The starting design is a 79-residue minibinder that lays one strand and one helix against its target, a YwqK family antitoxin from a Bacillales toxin-antitoxin system.

Target sequence: MGGKILSREYVMKNGMIFGENFGYGGDDYDSFIVEYDQDNNEHLFTGIIYDCYENGNLASYYMVKSGIKDGEMVQFYPNGQVKKIKHLDKNTLEGKQKEFYENGVLKLVEYRVLGRLVSFKKYDLQGNVLEEKKESMESDLT

Starting binder sequence: EKFFRIKFELSDDKYLVIQDDPDDDDEYTVRIVGAKDKDDYEDIKKGLEVTIIPKSELDKFLESLLKNHPNVKVIEIKR

The predicted pose of the binder on its target:
Amino acid sequence: MGGKILSREYVMKNGMIFGENFGYGGDDYDSFIVEYDQDNNEHLFTGIIYDCYENGNLASYYMVKSGIKDGEMVQFYPNGQVKKIKHLDKNTLEGKQKEFYENGVLKLVEYRVLGRLVSFKKYDLQGNVLEEKKESMESDLT
Amino acid sequence: EKFFRIKFELSDDKYLVIQDDPDDDDEYTVRIVGAKDKDDYEDIKKGLEVTIIPKSELDKFLESLLKNHPNVKVIEIKR
């Protein structure tokens, strides 16, 4: 498994649920996560945002630095197993992304550049390759 | 899941598009495109990606957009 995965306990202790005091703003395209103070002033948020399933298990978390999604975004199945590990650089998917089946077996590896899918490999539950796209120089040049 | 798309006209040559990624069932992408690119799914995917949002945050994103851009026009909603 690539990337760092924070524990449930750390995330719930140090993170925040995206609630009514959160929104989007901070630039011309509302691309930054902001937190509103008592006077309704916007402030760029830094920290961890998370969500939970009804059973109390962690559903997802992601990292924010000065309003920008930067770092890991991790999603879980209701049984607590990791579903997706994504890497974000300045609000966009960058580098290696992974997905897993509910039993922990690798399902998908993707490579992304500035959010664009460059290559991928999909697997079945037995680890056999179901589908793949290798890096293409023509799509990169056009 | 079917392609979801909302298009907003910010100005004559600038459109903000929220849409599904067919390879991702948990987030929408938010992109900026020009007028000649706004109608084609593949051209929209080449636009400036300004963020991705968890699907649970869509309502708050829309609230913020309408608050910060009171004259924005919705030109398409597709489910």

In the binder's fourth strand, Val50 and Ile52 make backbone hydrogen bonds to target Asn91 and Lys69. Its second helix covers target Phe18, Tyr24 and Asp30, several binder side chains gather around target Tyr29, and an acidic binder loop faces target Lys83, Lys84 and Lys86. All structures and effects on binding are computed estimates, plausible but unmeasured. Each step mutates the binder's parent sequence, the best design up to that point.

The first step changes glutamate 49, a fourth-strand residue resting against target Thr92, to leucine. The rank is essentially unchanged, and the parent sequence stays. Leu49 only grazes Thr92, while binder Lys60 and His69 gain polar contacts with target Glu20 and Asp30, so the glutamate appears dispensable.

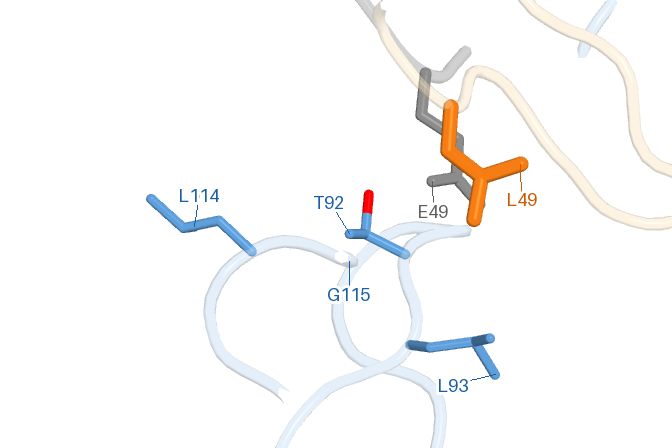
Glutamate 49 to leucine, with the old side chain gray, the new one orange, and target Thr92, Leu93, Leu114 and Gly115 blue. These views use one predicted model apiece and draw its polar contacts as dashes; the discussion ignores those that don't recur across predictions.

Leucine 65 to phenylalanine alters a second-helix residue that just brushes target Asp30. Predicted affinity rises, and this variant becomes the parent sequence. Phe65 lies against target Tyr29 and Asp30, binder Leu16 now reaches Tyr29 too, and binder Lys60 meets target Glu20. The larger ring probably fills out the packing around the tyrosine.

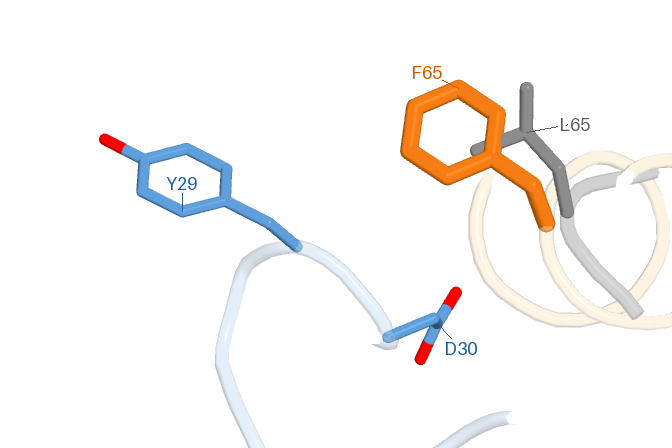
Leucine 65 to phenylalanine, beside target Tyr29 and Asp30.

The next step pairs leucine 16 to isoleucine with aspartate 25 to glutamate. Leu16, in the second strand, contacts target Tyr29, and Asp25, in the acidic loop, skims target Lys83 and Lys84. The pair ranks far lower. Ile16 still meets Tyr29, and Glu25 only brushes target Lys122. Binder Asp21 gains a salt bridge to target Arg112, while binder Glu27 leaves target Met73. Isoleucine's branching near the backbone may fit poorly, but neither mutation is tested alone.

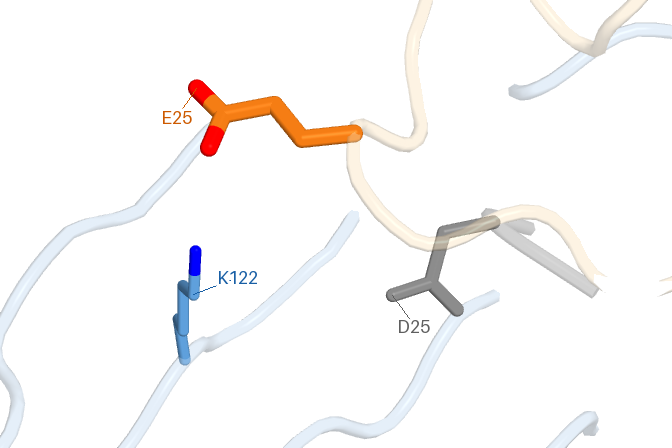
Aspartate 25 to glutamate near target Lys122, with the parent overlaid on the new pose.

Aspartate 26 to leucine comes together with glutamate 49 to lysine. Asp26 touches target Gln75 and forms salt bridges with target Lys83 and Lys84, and Glu49 lies on target Thr92. Predicted affinity falls sharply. Leu26 keeps only the Gln75 contact, Lys49 hardly reaches Thr92, and binder Val50 loses its backbone bond to target Asn91. Making the binder less negative near a lysine-rich surface may be unfavorable, though the two effects cannot be separated.

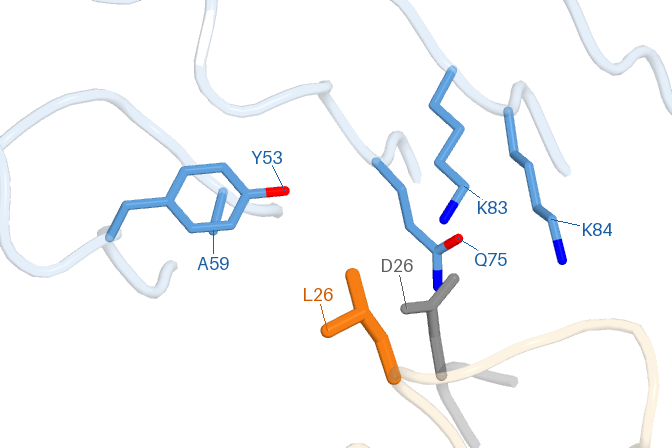
Aspartate 26 to leucine, with target Tyr53, Ala59, Gln75, Lys83 and Lys84.

Threonine 51 to alanine shortens a fourth-strand side chain that contacts target Ser31 and Asn91 and hydrogen bonds to target Lys69. The variant ranks about level with the parent sequence and is not adopted. Ala51 retains only the Ser31 contact, which suggests that the threonine's hydrogen bond adds little.

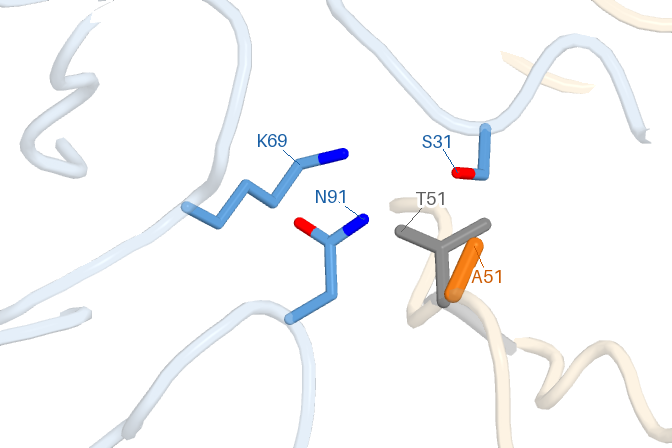
Threonine 51 to alanine, among target Ser31, Lys69 and Asn91.

Phenylalanine 65 to glutamate replaces the ring lying against target Tyr29 and Asp30. A steep fall in predicted affinity follows, and the binder can no longer be placed reliably. A carboxylate would likely cover the tyrosine poorly and repel the aspartate.

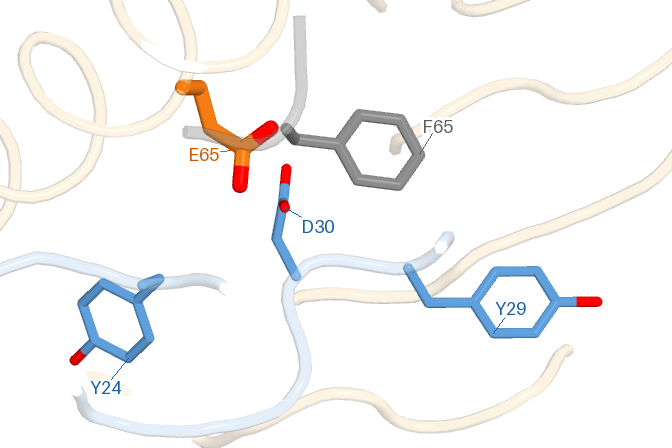
Phenylalanine 65 to glutamate, with target Tyr24, Tyr29 and Asp30.

Valine 50 to arginine changes a residue that touches target Tyr29 and bonds through its backbone to target Asn91. This design ranks far lower, and its position on the target is uncertain. A long, charged side chain presumably cannot fit the site that the compact valine occupies.

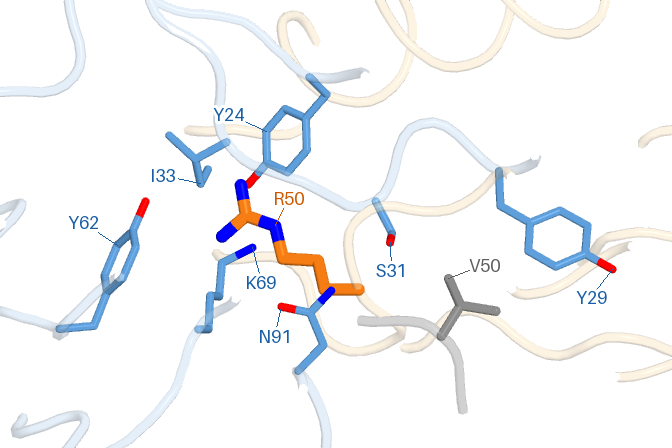
Valine 50 to arginine, overlaid on the parent pose near target Tyr24, Tyr29, Ser31 and Asn91.

Phenylalanine 65 to tyrosine adds a hydroxyl to the ring beside target Tyr29 and Asp30. Predicted affinity holds steady, and the parent sequence keeps phenylalanine. Tyr65 preserves both contacts, so the aromatic ring seems to be what counts. New contacts elsewhere, including a backbone bond from binder Ile52 to target Asn91, bring no clear benefit.

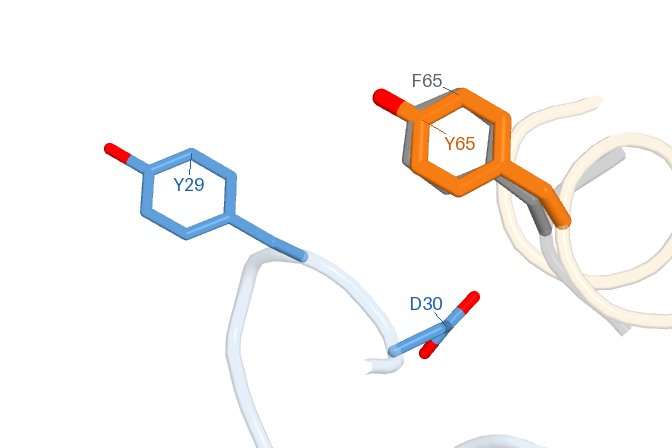
Phenylalanine 65 to tyrosine, next to target Tyr29 and Asp30.

In the same helix, phenylalanine 61 to leucine exchanges a residue resting on target Tyr24. The result ranks much lower. Leu61 still touches Tyr24, but binder Glu27, Glu49 and Val50 lose contacts with target Met73, Thr92 and Asn91, respectively. A ring here may help seat the wider interface.

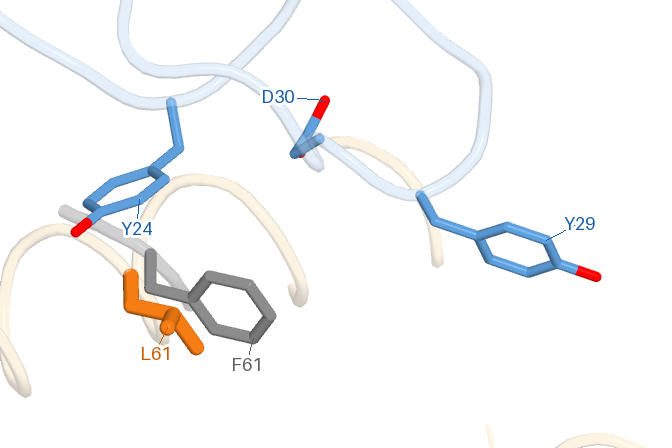
Phenylalanine 61 to leucine, with target Tyr24, Tyr29 and Asp30.

Leucine 16 to valine revisits the second-strand contact with target Tyr29. Predicted affinity falls a long way, and no dependable arrangement of the complex emerges. Valine is shorter and, like isoleucine, branches near the backbone, so leucine's shape may matter for enclosing Tyr29 or for the binder's own packing.

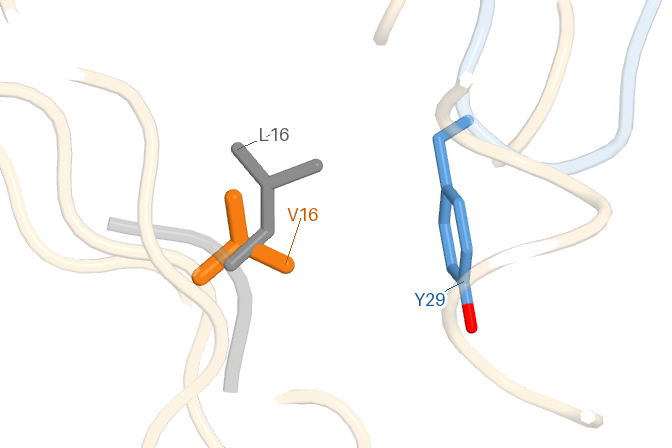
Leucine 16 to valine, overlaid on the parent pose beside target Tyr29.

Threonine 51 to lysine lengthens the side chain that meets target Ser31, Lys69 and Asn91. It ranks far below the parent sequence. Lys51 keeps the Ser31 and Asn91 contacts but not the bond to Lys69, and the binder shifts, giving up packing against target Met73, Gln75 and Thr92. Since alanine is tolerated, added bulk or positive charge near Lys69 is a likelier cause than the missing bond.

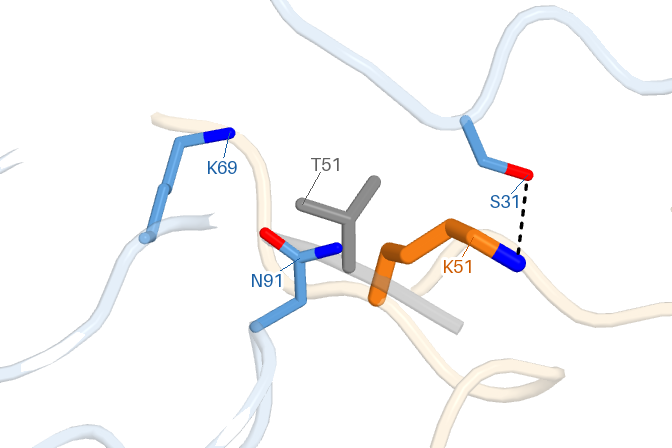
Threonine 51 to lysine, among target Ser31, Lys69 and Asn91.

Further along that strand, proline 54 to threonine alters a contact with target Tyr62. The fall in predicted affinity is large. Thr54 still meets Tyr62, and the second helix gains polar contacts, but binder Leu16 leaves target Tyr29 and binder Asp26 loses contacts with target Gln75 and Lys83. Proline's rigidity may hold the binder in a shape that serves these distant sites.

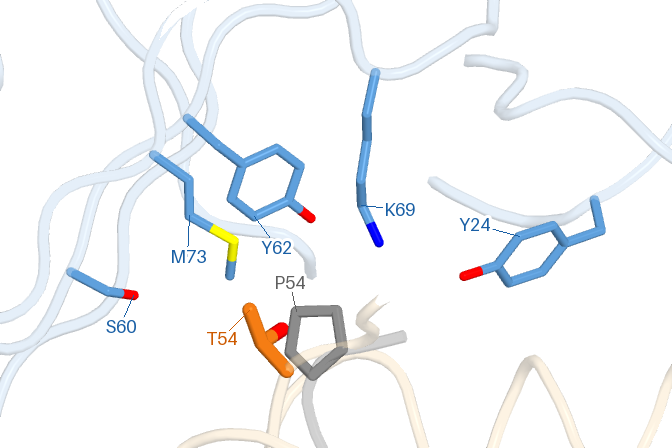
Proline 54 to threonine, with target Tyr24, Ser60, Tyr62, Lys69 and Met73.

Aspartate 26 to glutamine neutralizes the loop residue that touches target Gln75 and pairs with target Lys83 and Lys84. The rank scarcely moves, and the parent sequence is retained. Gln26 stays against Gln75 without either salt bridge. Losing those bridges therefore seems insufficient to explain the earlier result with Leu26 and Lys49.

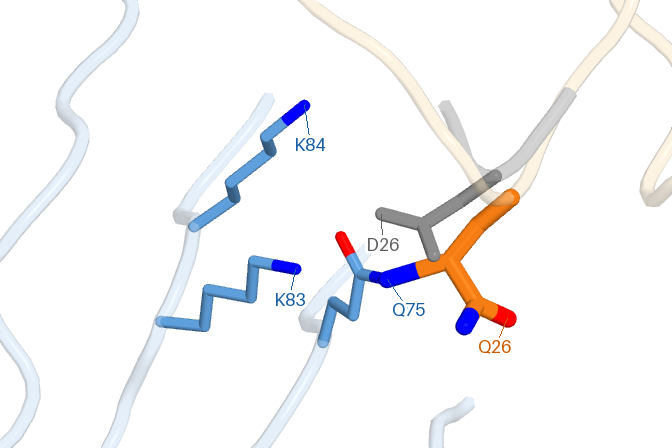
Aspartate 26 to glutamine, facing target Gln75, Lys83 and Lys84.

Valine 50 to threonine swaps a methyl for a hydroxyl in the residue that contacts target Tyr29 and Asn91. Predicted affinity falls steeply, leaving the binder without a well-defined placement. The two side chains are similar in size, so this result and the arginine one point to a need for nonpolar character.

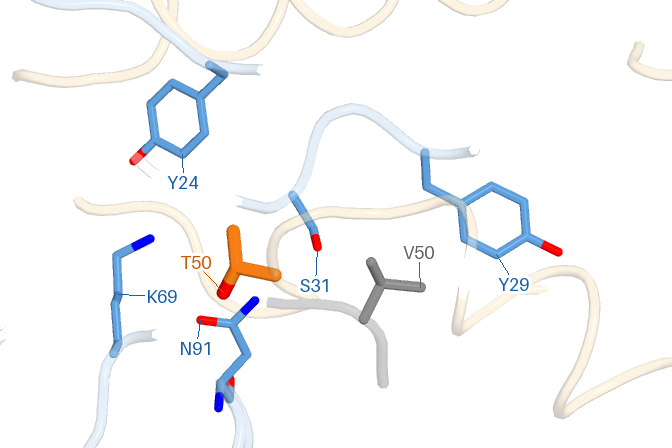
Valine 50 to threonine, overlaid on the parent pose near target Tyr24, Tyr29, Ser31, Lys69 and Asn91.

Lysine 45 to leucine changes a first-helix residue with no consistent target contact. The variant ranks far lower, and the complex cannot be modelled with confidence. The contacts do not explain this result.

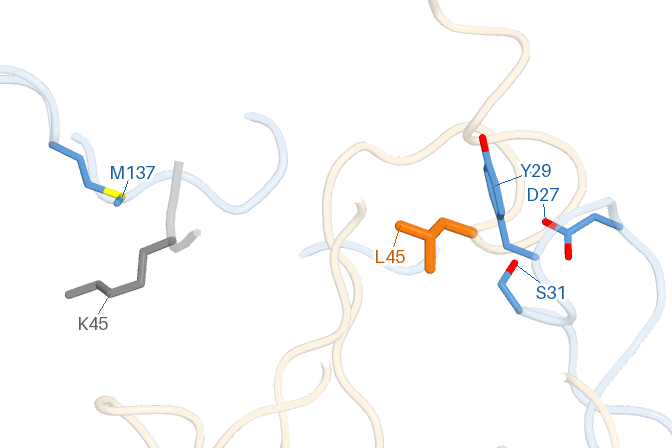
Lysine 45 to leucine, overlaid on the parent pose with target Asp27, Tyr29, Ser31 and Met137.

Serine 56 to lysine and phenylalanine 61 to tyrosine are made together in the second helix. Ser56 has no stable partner on the target, and Phe61 lies on target Tyr24. The pair ranks higher and enters the parent sequence. Lys56 forms a salt bridge with target Asp51. Tyr61 keeps the Tyr24 contact, touches target Asp30 and hydrogen bonds to the backbone of target Tyr29. Binder Asp21 and Ile52 gain bonds to target Arg112 and Asn91, while a few contacts lapse, including binder Phe65 with Asp30. Either the new charge pair or the added hydroxyl could account for the gain, and both may contribute.

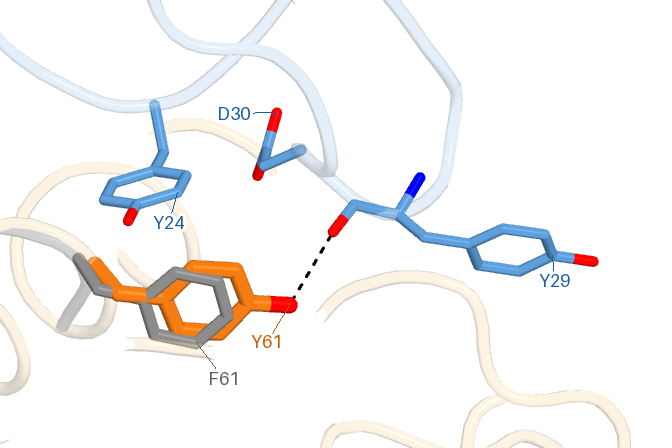
Phenylalanine 61 to tyrosine, with target Tyr24, Tyr29 and Asp30.

The best design thus carries serine 56 to lysine, phenylalanine 61 to tyrosine and leucine 65 to phenylalanine. It ranks far higher than the starting design, and its interface is predicted with confidence.

Final binder sequence: EKFFRIKFELSDDKYLVIQDDPDDDDEYTVRIVGAKDKDDYEDIKKGLEVTIIPKKELDKYLESFLKNHPNVKVIEIKR

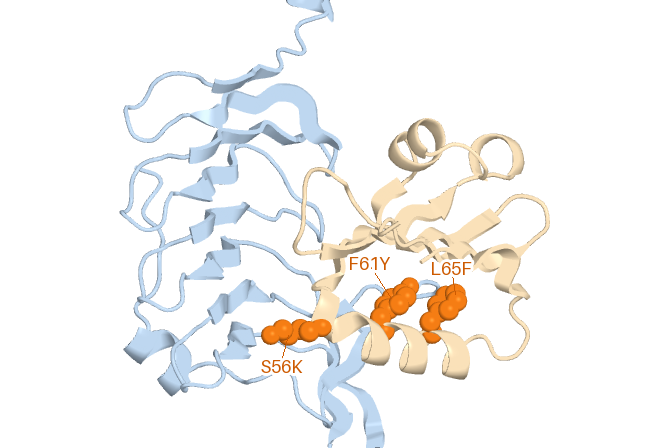
The final complex, with the target pale blue, the binder pale orange and the side chains that differ from the start as orange spheres.

The predictions favor a binder that surrounds target Tyr29 with well-fitted nonpolar side chains, covers target Tyr24 with a ring, and bonds a strand backbone to target Lys69 and Asn91. On the binder, this means leucine at 16, valine at 50, proline at 54 and aromatic residues at 61 and 65. Tyrosine at 61 is favored in combination with a lysine at 56 that reaches target Asp51. There is some freedom elsewhere, since binder position 26 accepts glutamine, 49 leucine and 51 alanine. The predictions disfavor polar or charged residues at 50, lysine at 51, leucine at 61, an acid at 65 and the joint replacement of the acids at 26 and 49 by leucine and lysine. They also favor keeping binder Lys45 over leucine, even though it has no lasting contact with the target.